# Recognition of a winged helix-turn-helix regulator by a minibinder

The target was a winged helix-turn-helix transcriptional regulator from Bacillota, or possibly one domain of it.

Target sequence: MQEKFYKQAMLFKAMADANRLLILEYLMDGERCACKILEQLPISQPTLSHHMKILCDCDLVSARKDGKWMHYSINNATFIQLNELLEGYLQKRDTKDDCAI

Starting binder, 79 residues: GKKMSKETKEKLRELFEEAKELFDEFEETGDPEALKEALRIDEEMKEIYKEAGDKHPSNKFLFFSILVKFAAITLLAAQ

The site was mostly helical. The target presented nonpolar side chains there, including L21, L24, M28, I74, F79, I80, L82, L86 and L90, among the polar E25, D29, N76, N83 and E87. All structures and outcomes here were computed, with predicted complexes assessed at the interface, and none was measured.

Each candidate was made from the incumbent, the best design so far, and compared with it. Swapped residues always belong to the binder.

## 1. L39->R and K60->H

L39, in the binder's second helix, rested against target L90, while K60, in the third, formed a salt bridge with target D29. The candidate came out behind in the prediction and was dropped. No reliable pose emerged. Placing a charge beside leucine or removing one beside aspartate could each have been responsible.

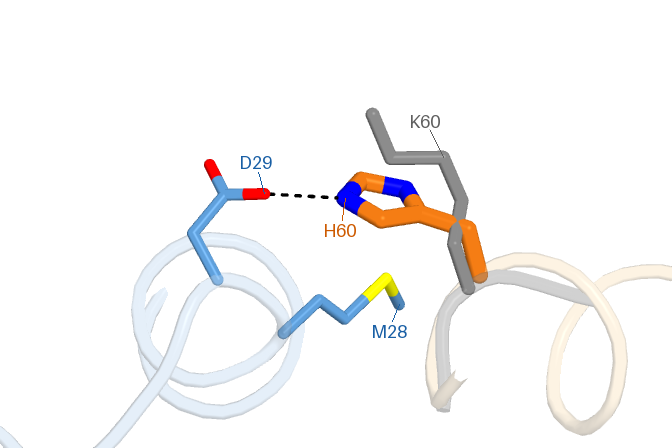
K60->H near target M28 and D29, with the old side chain gray, the new one orange and target residues blue. Throughout, dashed lines are the polar contacts of just the one model drawn; the text counts only contacts that most of the models share.

## 2. S65->W and I66->T

In the third helix, S65 hydrogen-bonded to target N83, and I66 lay against target F79, L82, N83 and L86. Predicted binding was about unchanged, so the incumbent stayed. W65 only grazed N83, while T66 hydrogen-bonded to it and retained F79 and L82. The threonine may have replaced the lost polar contact at some cost in packing.

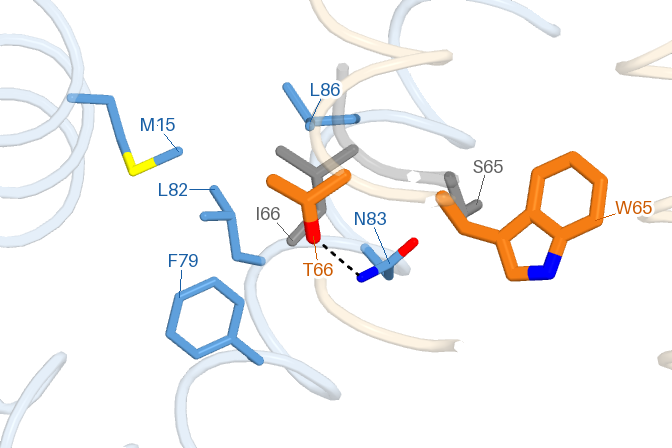
I66->T and S65->W beside target M15, F79, L82, N83 and L86.

## 3. N59->P and F70->M

N59, at the start of the third helix, touched target M28 and I74 and hydrogen-bonded to target N76. Farther along, F70 met target F12 and L86. The pair was predicted to boost binding and was carried forward.

P59 kept M28 and I74, while the backbone of binder P57 took up bonding to N76. M70 kept L86. Proline often suits a helix's first turn and may have steadied it, although neither swap could be credited alone.

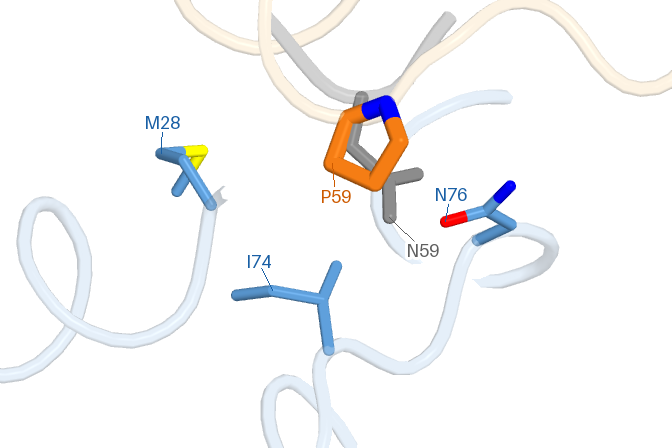
N59->P beside target M28, I74 and N76.

## 4. P59->H

The new proline nestled against target M28 and I74. Histidine was predicted to diminish binding, and proline remained. The candidate had no dependable pose; a larger, polar ring plausibly fitted this nonpolar spot less well.

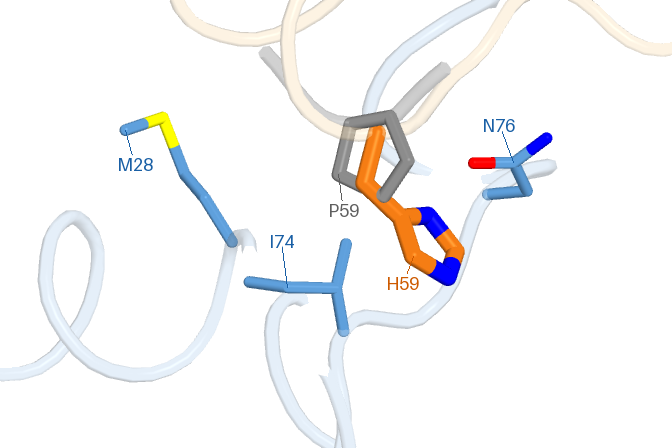
P59->H near target M28, I74 and N76.

## 5. A34->K

A34, in the second helix, had no lasting contact with the target. The candidate came out level in the prediction and was not adopted. K34 also stayed clear of the interface, which probably explained the indifference, although binder L39 lost touch with target L90.

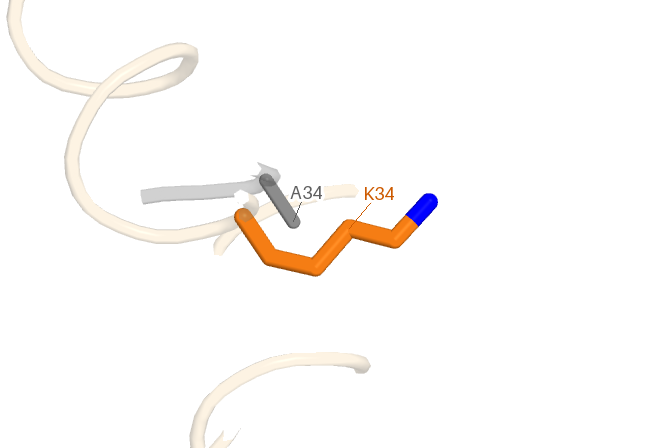
A34->K, with no target residue near enough to draw.

## 6. P57->A and K60->L

The backbone of loop residue P57 bonded to target N76, and K60 paired with target D29. This candidate fell behind in the prediction and was discarded. Its placement was uncertain. Alanine may have loosened the loop, and leucine could not form the salt bridge. Both candidates lacking K60 had thus lost ground, but each carried a second swap.

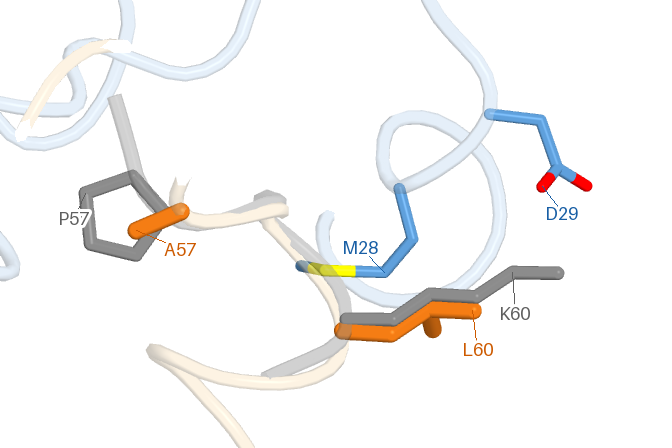
K60->L and P57->A near target M28 and D29, with the candidate laid onto the incumbent's pose.

## 7. H56->Y and I66->M

H56, in the same loop, scarcely reached target N76, while I66 sat against target F79, L82 and L86. The prediction showed little difference, leaving the incumbent in place. Y56 leaned on target N76 and I80, and M66 added target M15 and a backbone hydrogen bond to target N83. Broader contact brought no net benefit, for reasons the contacts did not reveal.

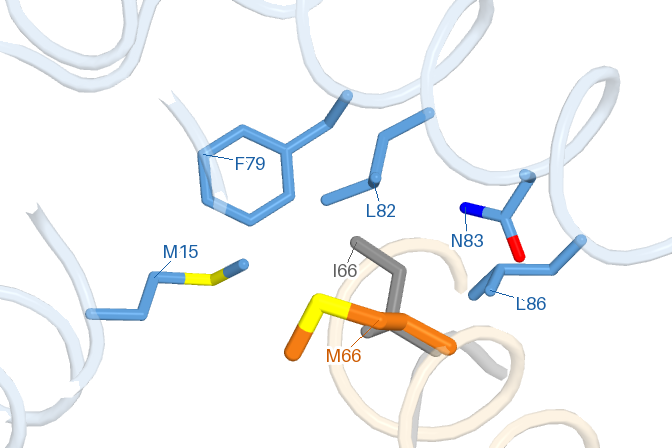
I66->M among target M15, F79, L82, N83 and L86.

## 8. H56->N

This swap changed only the histidine that brushed target N76. Asparagine came out ahead in the prediction and joined the incumbent. N56 both lay against N76 and hydrogen-bonded to it. A compact amide, able to donate and accept hydrogen bonds, apparently matched the target's own amide better than either ring had.

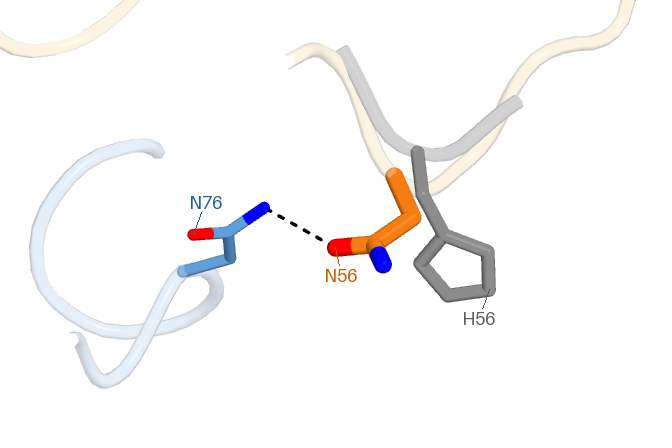
H56->N beside target N76.

## 9. K46->L and L62->K

K46, in the second helix, made a salt bridge with target E87. L62, in the third, contacted target N76, F79 and I80, with a backbone bond to target N83. Together the swaps were predicted to diminish binding sharply, and they were rejected. No trustworthy pose was found. The candidate had both removed an ion pair and put a charge at a largely nonpolar patch, and the costs could not be separated.

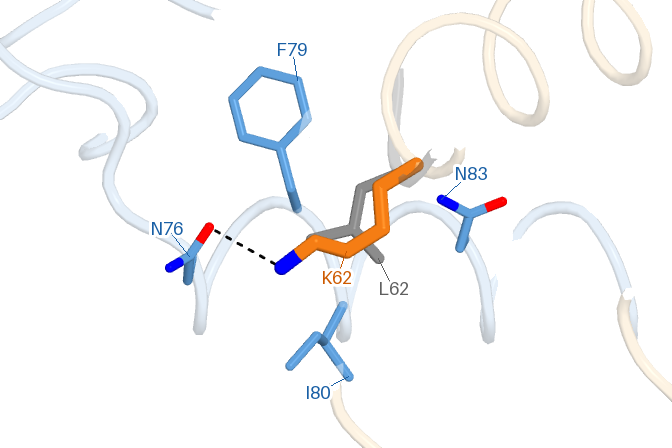
L62->K near target N76, F79, I80 and N83.

## 10. L62->V

The same leucine, lying across target N76, F79 and I80, was now shortened. Valine was predicted to boost binding and was retained. V62 held F79 and I80 but gave up N76 and the backbone bond to target N83, while binder F63 regained contact with target E25. A smaller nonpolar group may have let the helix seat more comfortably.

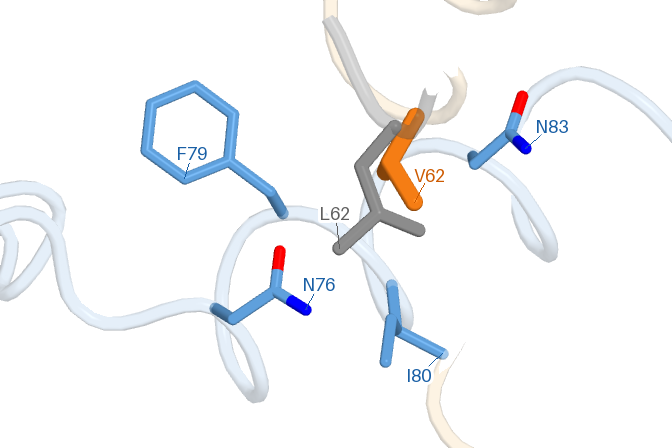
L62->V beside target N76, F79, I80 and N83.

## 11. K3->N and V62->L

K3, near the binder's amino terminus, had no steady partner, and V62 touched target F79 and I80. The candidate came out behind in the prediction and was set aside. L62 recovered its former contacts, but binder F63 lost target L24 and E25. Since N3 remained off the interface, leucine was the likelier cause, consistent with the preceding candidate.

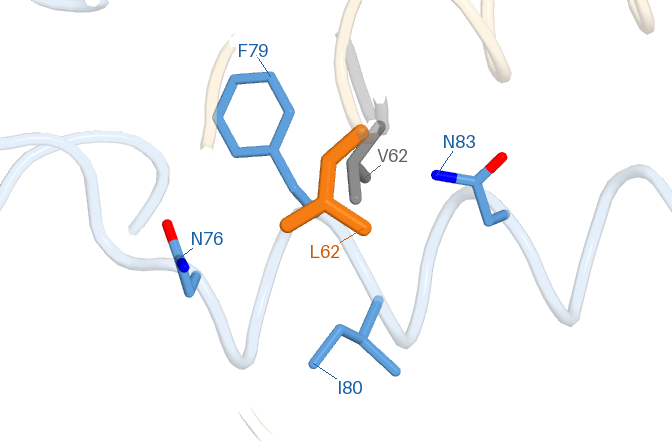
V62->L beside target N76, F79, I80 and N83.

## 12. P59->G and V62->L

P59 fitted against target M28, I74 and N76, and V62 against target F79 and I80. The prediction put this candidate far behind, so both residues stayed. G59 hardly reached proline's partners, while L62 made its familiar contacts. The loss exceeded that of the previous leucine candidate, suggesting an added cost from glycine's flexibility and missing side chain.

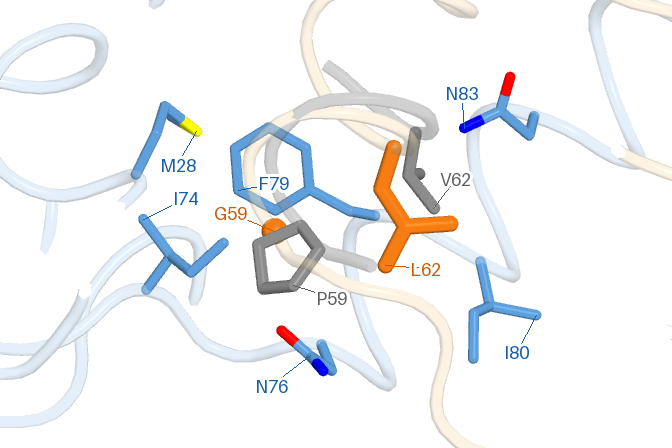
V62->L and P59->G near target M28, I74, N76, F79, I80 and N83.

## 13. L67->M

L67, in the third helix, skimmed target L21. Methionine left predicted binding essentially the same and was not kept. M67 skimmed target M15 instead, apparently exchanging one marginal contact for another.

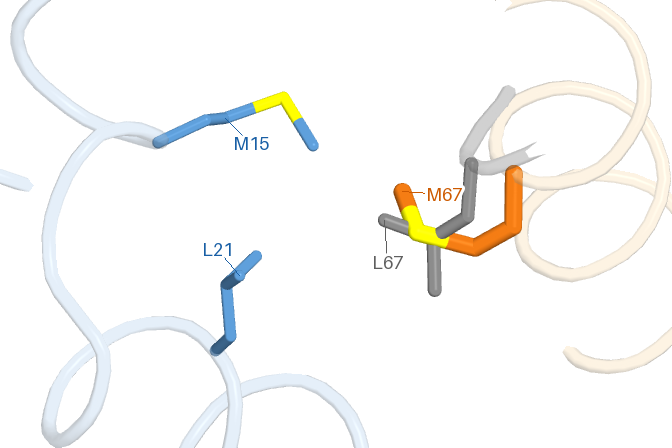
L67->M near target M15 and L21.

## 14. F16->L and E47->D

Neither F16, in the first helix, nor E47, in the second, consistently touched the target. The candidate came out ahead in the prediction and became the incumbent. The replacements made no steady contact either, so the interface offered no explanation. An effect on the binder's own fold was possible.

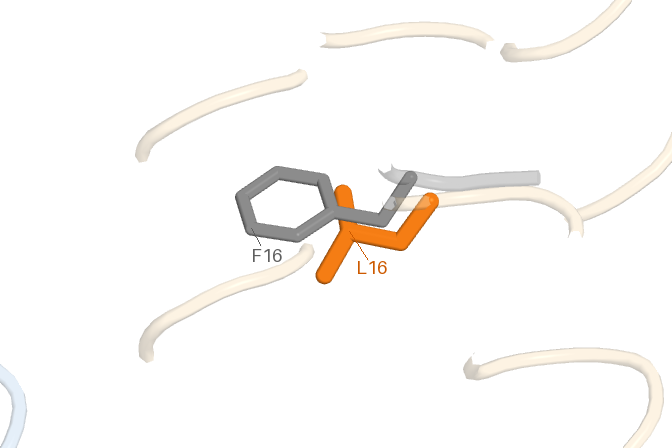
F16->L, with no target residue within drawing range.

## 15. K2->P and V68->A

K2, in the terminal loop, and V68, in the third helix, both lacked stable target contacts. These swaps were predicted to boost binding and were adopted. Neither new residue engaged the target. Alanine's preference for helices might have helped, but the contacts left the gain unexplained.

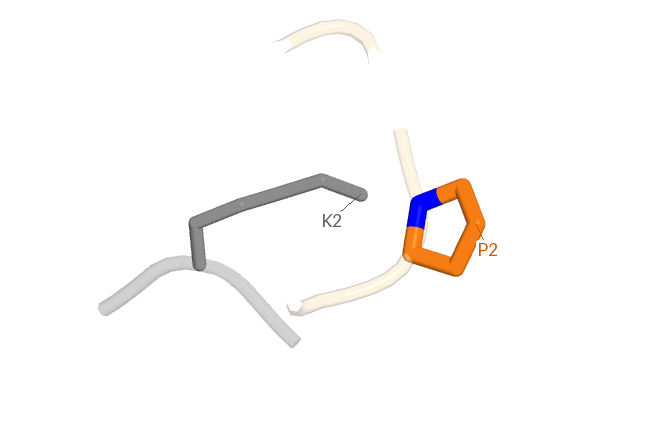
K2->P, with the old binder laid onto the new pose and no target residue close enough to draw.

## 16. I66->L

I66 was seated against target F79, L82, N83 and L86. Its isomer was predicted to diminish binding, and isoleucine stayed. L66 kept those partners, adding target M15 and a backbone bond to N83, while binder P57 lost target I80. Altered branching may have shifted the binder, though the contacts did not settle the cause.

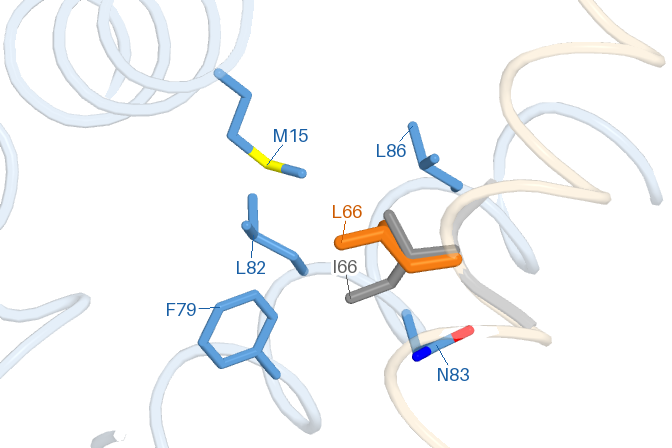
I66->L among target M15, F79, L82, N83 and L86.

## The resulting design

Candidate 15 was the best overall. It carried K2->P, F16->L, E47->D, H56->N, N59->P, L62->V, V68->A and F70->M, and came out far ahead of the starting binder in the prediction, with a confidently modelled interface.

Final sequence: GPKMSKETKEKLRELLEEAKELFDEFEETGDPEALKEALRIDEEMKDIYKEAGDKNPSPKFVFFSILAKMAAITLLAAQ

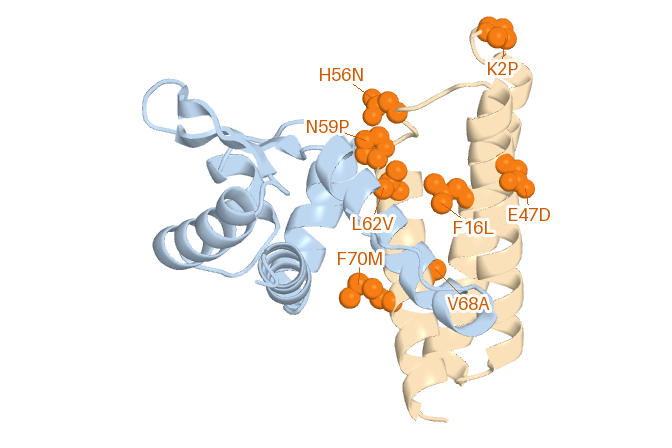
The final complex, with the target pale blue, the binder pale orange and side chains changed from the start shown as orange spheres.

## What this target wants

The predictions favored a nonpolar face on the binder's third helix, with compact valine at 62 against target F79 and I80, and isoleucine at 66 against target F79, L82 and L86. Binder F63, never swapped, spanned target L21, L24, E25, M28 and F79. Binder M70 met target M15 and L86, and binder A72 and I73 covered target L90.

Where that helix began, the predictions favored proline at 59, beside target I74 and N76, and asparagine at 56, which joined the backbone of binder P57 in bonding to N76. Binder S65 and K69 hydrogen-bonded to target N83. Lysines at binder positions 46 and 60 paired with target E87 and D29 and appeared worth keeping, although neither was tested alone.

The predictions argued against histidine at 59 and leucine at 62 or 66, and, on evidence from paired swaps, against glycine at 59 and positive charge at 39 or 62. Overall, they favored a close fit over additional contacts.